# Side-chain replacements in a minibinder against a Bacillaceae acetyltransferase

The target was an acetyltransferase from Bacillaceae, or possibly one domain of it. Its site consisted mostly of loops, with a helical stretch near the C-terminus, and mixed hydrophobic side chains with charged ones. All effects on binding described here were predicted by computation, as were the structures, and none was measured.

Target sequence: MNNNLLIIGAGGHGQVVQDIASAMNQFEKIDFLDDNSSLAIGKCDNFNEYINEYSYAFVAIGNNEQRKVWSSRLIAAGFKLPVLIHPTSYKSPLAKVGIGSVICAKAVINTNAIIENGCIISIGALVDHDSLISEYSHINSGAIIKAGCIVENLKKVEAGMVFTNKRELEEHKLEVGV

Starting binder, 74 residues: MPNLSGYFGETKEDMRAIFVARELQILLHKKGRPLSSVTEEQVLRFVEVFADYFSSEESLRKYARKIYEVFKKH

The two are predicted to dock like this:
């Protein structure tokens, strides 16, 4: 078990992820895999070669479906997927953030919010209290998830958008014997 | 309102169970009812609205019972 992090993807988002991981001051070594970048130490499909040197891996791919696929492959290989949280963000102590998710600079994760696995919460995004961000979703820069909203799996909420959709629950199915 | 996250683990289903429990907690608060006023059957019926969050009926029933036990003590 070591404190070395292997980042899948060395593009713009990959370099943002590296920046965040460095700012957390928790990893001794941070390296990339990428098929095309000179920043990488190897190709993405060769990730199994690195498991003994890198206990941690993280998928820095913007496309939600691809991030899910690669995250599943890394988990099956035995990598640990961390939660990456930029030091300038705020996460309520009552919120939860799932593995493989990244919380970028100046984002806010408010009281009782739940961020499931593999999500990207981009710079300045506001996830308000009691909301749920389902797996492998991307809440883009400056977007606002209003309180109590449910963002579905694999959803991209565009930059600056205000997401107000709540699950419409049938009242008779939610009635408890009051 | 109690901190529900302390009673559950860290798995995907645990996180979904916490969310479902908070939805019920919010509903009861809106209706002016204490958490302990629910029956196990009422909790089960509520959790079943979120059946797609759980891998099986067995898992759903396990979490419903756990939510009930937590609520009964508060």
């Amino acid at each position: 078990m070591n404190n070395n992090l292997l980042i899948i993807g060395a593009g713009g988002h990959g370099q943002v992820v590296q920046d965040i991981a460095s700012a957390m001051n928790q990893f001794e070594k941070i390296d990339f895999l990428d098929d095309n970048s000179s920043l990488a130490i190897g190709k993405c499909d060769n990730f199994n070669e690195y498991i003994n040197e890198y206990s941690y891996a993280f998928v820095a791919i913007g496309n939600n479906e691809q991030r899910k696929v690669w995250s599943s492959r890394l988990i099956a290989a035995g990598f640990k997927l961390p939660v990456l949280i930029h030091p300038t963000s705020y996460k309520s102590p009552l919120a939860k953030v799932g593995i493989g998710s990244v919380i970028c600079a100046k984002a806010v994760i408010n009281t009782n919010a739940i961020i499931e696995n593999g999500c990207i919460i981009s710079i300045g995004a506001l996830v308000d209290h009691d909301s749920l961000i389902s797996e492998y979703s991307h809440i883009n820069s400056g977007a606002i998830i209003k309180a109590g909203c449910i963002v579905e799996n694999l959803k991209k909420v565009e930059a600056g958008m205000v997401f107000t959709n709540k699950r419409e629950l049938e009242e008779h199915k939610l009635e408890v014997g009051v | 309102m109690p901190n529900l996250s302390g009673y559950f683990g860290e798995t995907k289903e645990d996180m979904r169970a916490i969310f479902v429990a908070r939805e019920l907690q919010i509903l009861l608060h809106k209706k002016g009812r204490p958490l302990s006023s629910v029956t196990e059957e009422q909790v089960l019926r509520f959790v079943e609205v979120f059946a797609d969050y759980f891998s099986s009926e067995e898992s759903l029933r396990k979490y419903a019972r756990k939510i009930y036990e937590v609520f009964k003590k508060h």

In the starting model, binder helix 1 laid Met15, Ile18 and Phe19 against target Ile114, while its Lys12 and Arg16 paired with target Glu135 and Glu116. Helix 2 met target Leu132, Arg167, Leu169 and Leu174, and the binder's N-terminal loop reached target Leu94 and Lys96. Each step was made on, and compared with, the parent sequence, meaning the best design up to that point.

## 1. E23Q

The replacement E23Q, in helix 1, ranked better than the start and was carried forward. Binder Glu23 had only grazed target Asp130, and Gln23 made similarly light contact with Asp130 and Leu169. With so little packing involved, the benefit probably came from removing a negative charge beside the target's carboxylate.

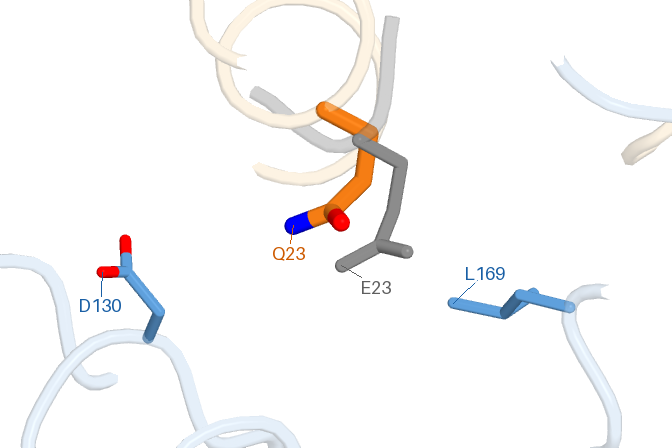
E23Q is shown with the old side chain in gray, the new one in orange, and target Asp130 and Leu169 in blue. Each close-up shows one of several predicted models, with close polar atoms joined by dashes; the discussion ignores those that don't recur across predictions.

## 2. K30R

K30R, further along helix 1, left the ranking about the same and was not kept. Binder Lys30 had formed a salt bridge with target Glu171, whereas arginine found no lasting partner. That ion pair therefore seemed to contribute little.

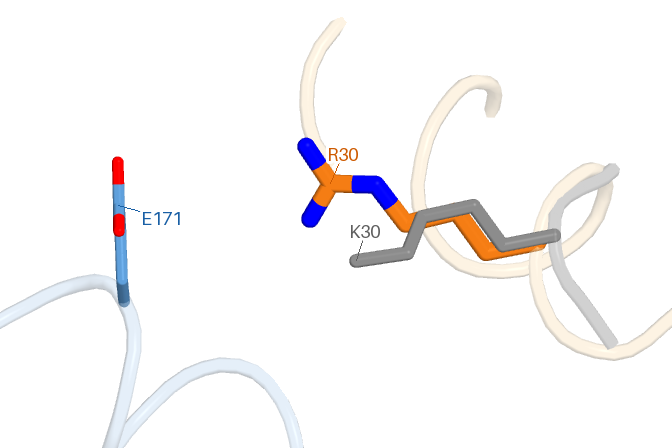
K30R is shown with target Glu171.

## 3. F50V

With F50V in helix 2, the design ranked worse, so phenylalanine stayed. Binder Phe50 had rested against target Leu169 and Leu174, but valine reached only Leu169. Binder Val49 picked up contact with Leu169, while the N-terminal loop lost packing on target Leu94 and Lys96, and binder Lys30 lost its salt bridge. Valine was probably too small to cover both leucines of this hydrophobic patch.

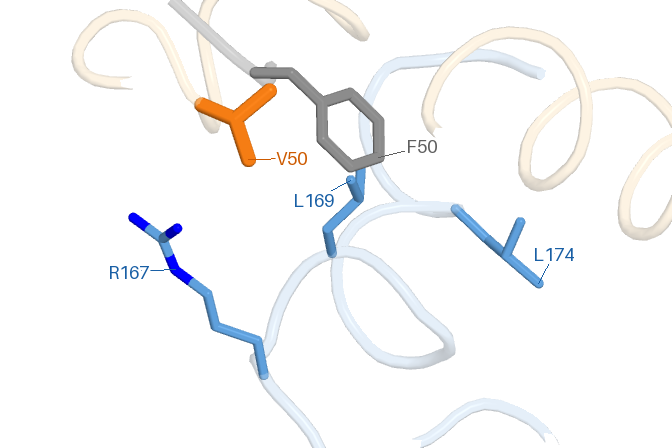
F50V is shown with target Arg167, Leu169 and Leu174.

## 4. I18S

I18S, in helix 1, ranked level with the parent sequence and was set aside. Binder Ile18 had packed against target Lys96 and Ile114, while serine merely brushed Lys96. Binder Ser5 traded its packing on Lys96 for a backbone hydrogen bond, and binder Phe8 gained one to the same residue. These bonds may have offset the lost packing, or isoleucine may have contributed little.

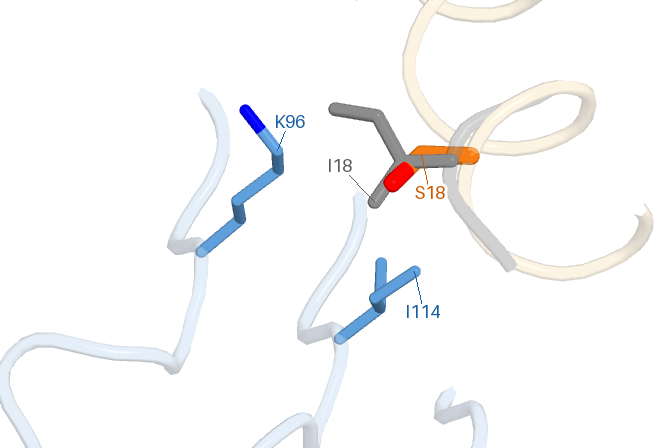
I18S is shown with target Lys96 and Ile114.

## 5. R33H and F46W

Together, R33H in the loop after helix 1 and F46W in helix 2 made no appreciable difference to the ranking, and neither was retained. Binder Arg33 had lightly touched target Val178, and histidine held no stable contact. Binder Trp46 covered target Leu169 as well as Leu174, which phenylalanine had already reached. The paired change could not distinguish two neutral replacements from two that cancelled.

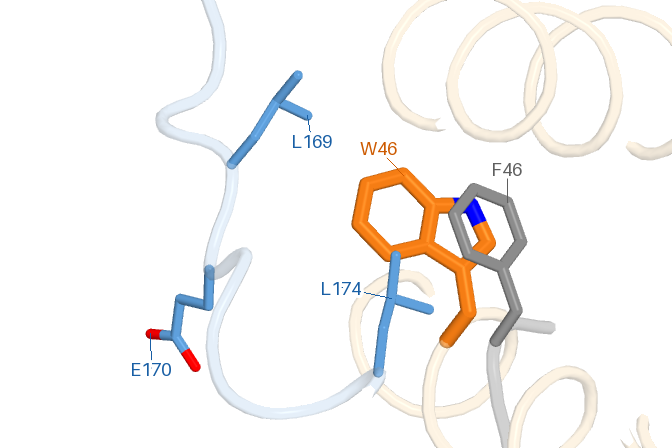
F46W is shown with target Leu169, Glu170 and Leu174.

## 6. I18F

The helix 1 replacement I18F ranked far better and became part of the parent sequence. Phenylalanine kept isoleucine's contacts with target Lys96 and Ile114 and extended to Asn112. Binder Ser5 also rearranged, exchanging packing on Lys96 for a backbone hydrogen bond, and both packing against target Leu94 and bonding to its backbone. The broad ring plausibly filled space among the target loops that neither isoleucine nor serine could occupy.

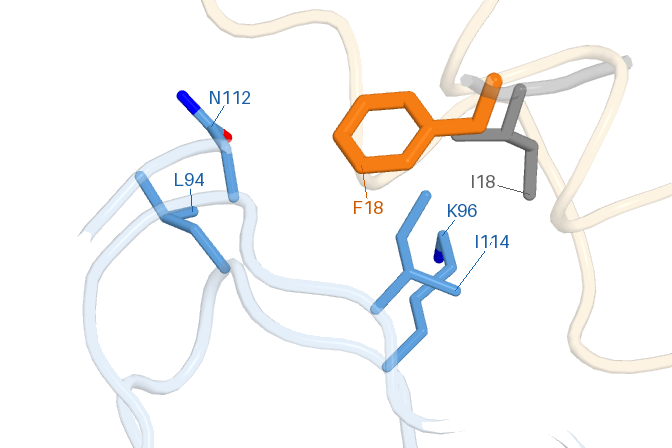
I18F is shown with target Leu94, Lys96, Asn112 and Ile114.

## 7. K30R

Applied to the parent sequence containing Phe18, K30R ranked about the same, and lysine remained. In this background neither side chain engaged the target steadily, so this helix 1 position appeared indifferent to which basic residue it carried.

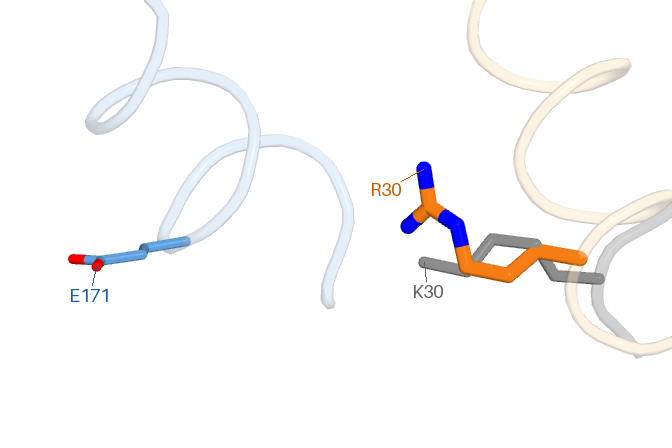
K30R is shown with target Glu171.

## 8. R16S

R16S, in helix 1, left the ranking essentially unchanged and was not adopted. Binder Arg16 had packed against target Glu116 and formed a salt bridge with it, but serine scarcely reached it. Binder Lys12 switched its salt bridge from target Glu135 to Glu116, and binder Glu10 gained a hydrogen bond to the backbone of target Val97. These adjustments may have compensated for the missing arginine.

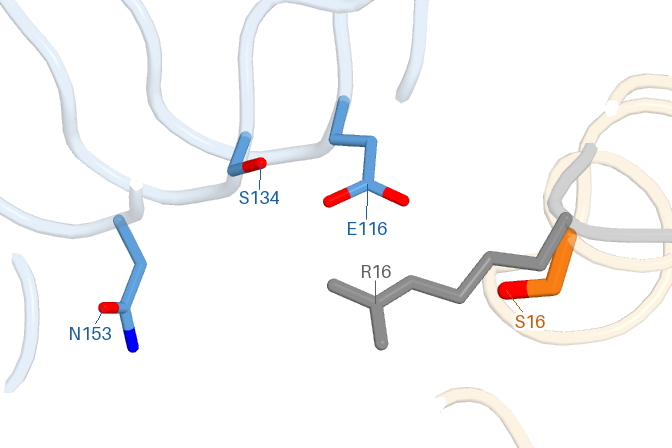
R16S is shown with target Glu116, Ser134 and Asn153.

## 9. F18Y

F18Y ranked worse than the parent sequence, which kept Phe18 in helix 1. Tyrosine still lay against target Lys96 and Ile114, but a hydrogen bond to Asn112 took the place of packing on that residue. The new bond may not have repaid the lost packing and the cost of stripping water from the hydroxyl.

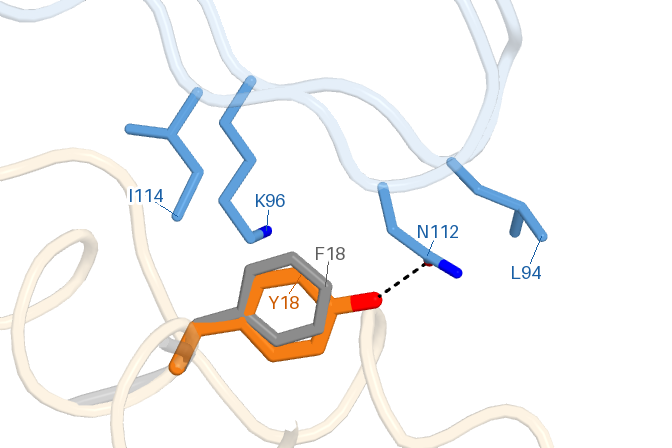
F18Y is shown with target Leu94, Lys96, Asn112 and Ile114.

## 10. S5Q

The design carrying S5Q, in the N-terminal loop, ranked far worse and was discarded. Glutamine preserved serine's contacts with target Leu94 and a hydrogen bond to Lys96, and added packing on Lys96. However, the backbone hydrogen bonds from binder residues 5 and 8 to Lys96 disappeared, as did the contact of binder Asn3 with Leu94. New contacts from binder Glu10 to target Lys96 and from binder Ile26 to target Asp130 did not make up the difference. A small residue here probably let the loop's backbone lie close to the target.

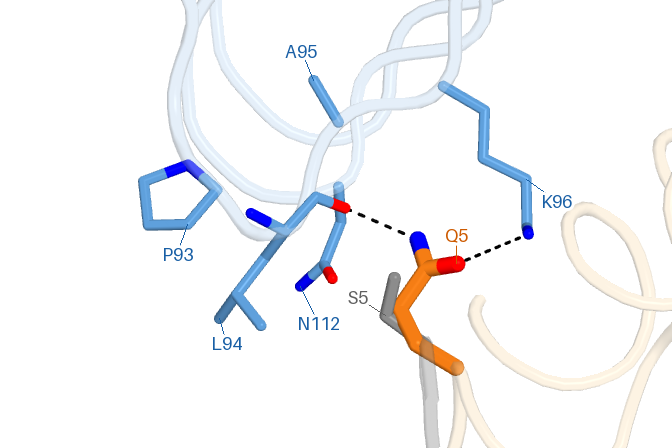
S5Q is shown with target Pro93, Leu94, Ala95, Lys96 and Asn112.

## 11. Y53L

Y53L, in helix 2, ranked better and was carried forward. Binder Tyr53 had packed against target Leu132, and leucine reached both Leu132 and Ile150. The binder also shifted on the target: its Lys12, Arg16 and Phe19 gained contacts with target Glu116, Asn153 and Asp130, respectively, while its Asn3 and Ser5 left target Leu94. An aliphatic side chain may have suited this nonpolar patch, although the local effect could not be separated from the repositioning.

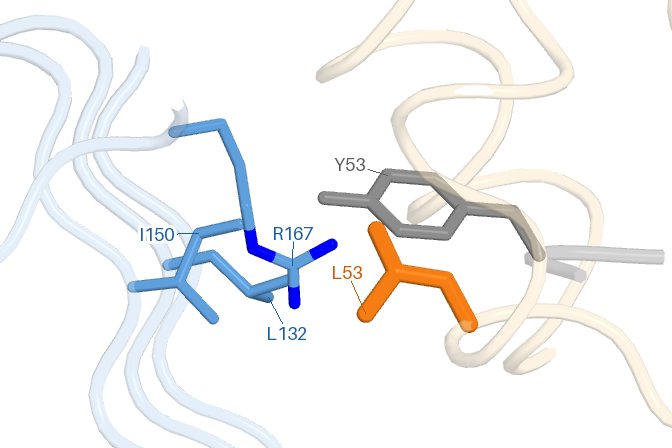
Y53L is shown with target Leu132, Ile150 and Arg167.

## 12. K12R and M15W

Introduced together in helix 1, K12R and M15W ranked better, and both entered the parent sequence. Binder Arg12 kept lysine's packing on target Glu116 and Glu135 and its salt bridge to Glu135, adding a salt bridge to Glu116 and a hydrogen bond to Asn153. Binder Trp15 covered target Val97 and Gly98 in addition to methionine's partners, Lys96 and Ile114.

Elsewhere, binder Arg16 moved its hydrogen bond from target Asn153 to Ser134, and binder Gln42 and Leu53 lost packing on target Gly177 and Ile150, respectively. A guanidinium group can span neighbouring carboxylates and an indole can lie flat over a glycine-containing loop, so either replacement, or both, could have produced the gain.

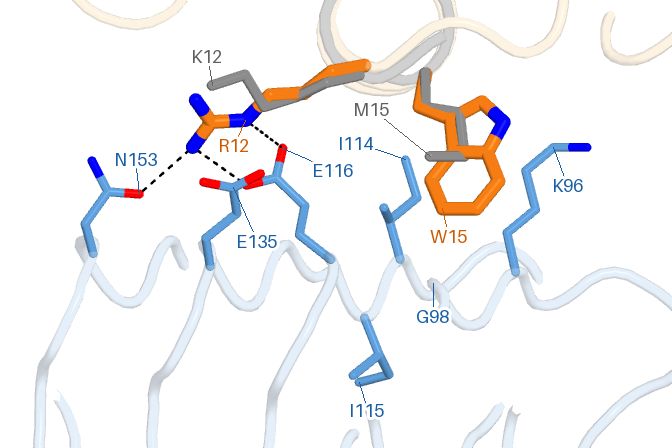
K12R and M15W are shown with target Lys96, Gly98, Ile114, Glu116, Glu135 and Asn153.

## 13. R16K

With R16K in helix 1, the design ranked worse, and arginine was retained. Binder Arg16 had held a salt bridge to target Glu116 and a hydrogen bond to Ser134, whereas lysine only skimmed Glu116. Serine had been tolerated here in step 8, but Lys12 had then supplied a new bridge to Glu116. Now binder Arg12 was already engaged with that glutamate and no compensating contact appeared, which may explain the difference.

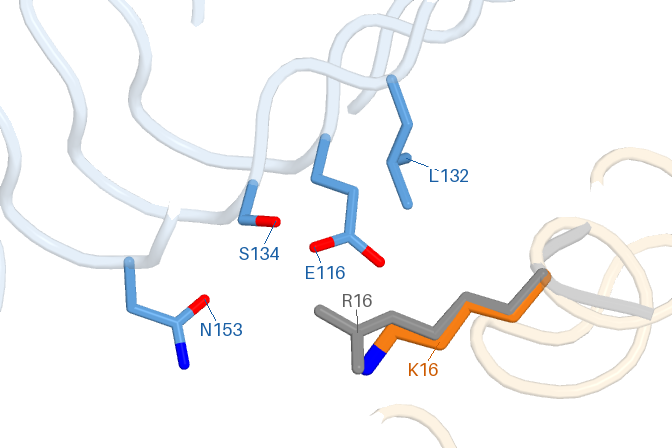
R16K is shown with target Glu116, Leu132, Ser134 and Asn153.

## 14. W15D

W15D, also in helix 1, ranked worse and was dropped. Aspartate formed a salt bridge with target Lys96 and still touched Ile114, but gave up tryptophan's packing across Lys96, Val97 and Gly98. Broad coverage of this loop appeared to be worth more than an added ion pair.

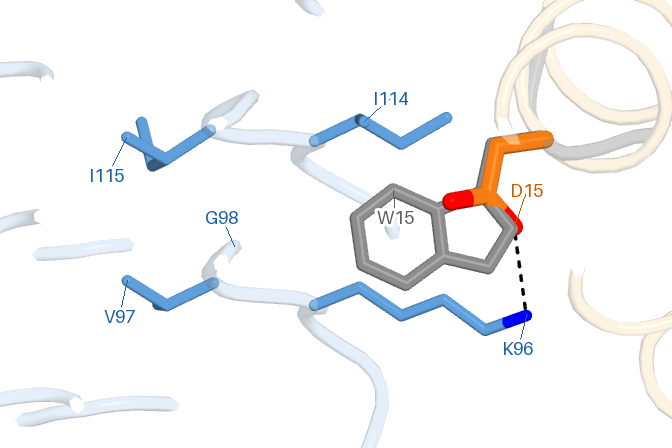
W15D is shown with target Lys96, Val97, Gly98, Ile114 and Ile115.

## 15. R22L

The R22L variant, altered in the middle of helix 1, ranked worse and left the parent sequence in place. Binder Arg22 had lain against target Asp130 and formed a salt bridge with it, while leucine packed on Asn112 instead. Binder Phe18 gained contact with target Lys96, and binder Gln42 bonded to the backbone of target Leu174. Losing the positive partner of Asp130 probably outweighed these gains, consistent with the charge effect inferred in step 1.

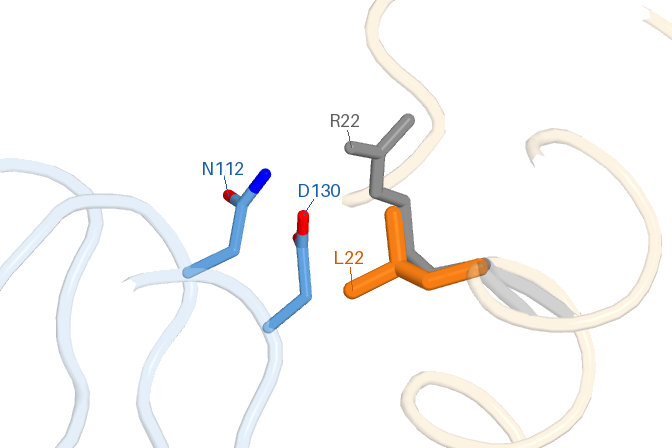
R22L is shown with target Asn112 and Asp130.

## 16. V49A

V49A, in helix 2, ranked on a par with the parent sequence and was not kept. Alanine lost valine's packing against target Arg167 but preserved the backbone hydrogen bond to it, suggesting that the larger side chain added little.

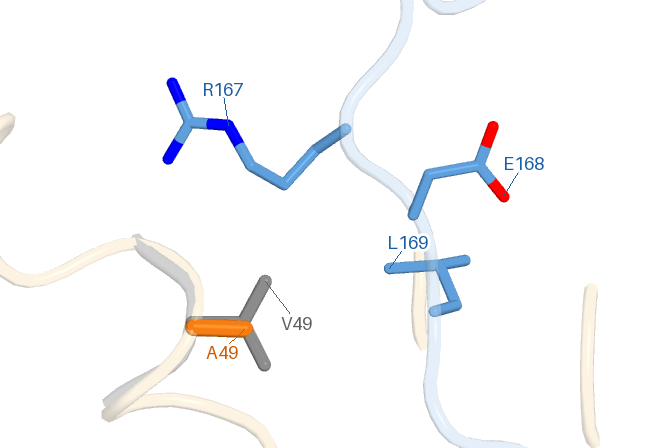
V49A is shown with target Arg167, Glu168 and Leu169.

## The final design

The best design overall came from step 12 and carried K12R, M15W, I18F, E23Q and Y53L. It ranked far better than the start, and its interface was predicted with confidence.

Final sequence: MPNLSGYFGETREDWRAFFVARQLQILLHKKGRPLSSVTEEQVLRFVEVFADLFSSEESLRKYARKIYEVFKKH

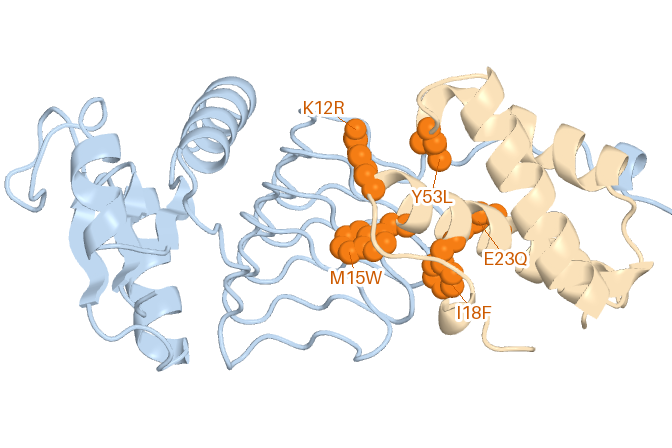
The whole final complex is shown with the target in pale blue, the binder in pale orange, and side chains that differ from the start as orange spheres.

## What the predictions favored

The predictions favored large hydrophobic side chains over the target's loops. On helix 1, binder Trp15 covered target Lys96 to Gly98 and Ile114, and binder Phe18, the largest single gain, ended up against target Asn112. On helix 2, binder Phe50 met target Ile150, Arg167 and Leu169, and binder Leu53 met target Leu132. Binder Phe19 and Phe46 extended this surface, although neither was varied alone.

Near the target's acidic residues, the preferred binder had arginine at positions 12 and 16 facing target Glu116, with Arg12 also reaching Glu135, though its benefit was seen only alongside Trp15. Beside target Asp130, the models favored binder Arg22 and a neutral Gln23. Binder positions 30 and 49 tolerated the replacements tried.

On the binder, the predictions argued against acidic residues at 15 and 23, lysine at 16, a ring hydroxyl at 18, leucine at 22 and a small side chain at 50. The heaviest penalty fell on glutamine in place of Ser5, which suggested keeping that loop position small.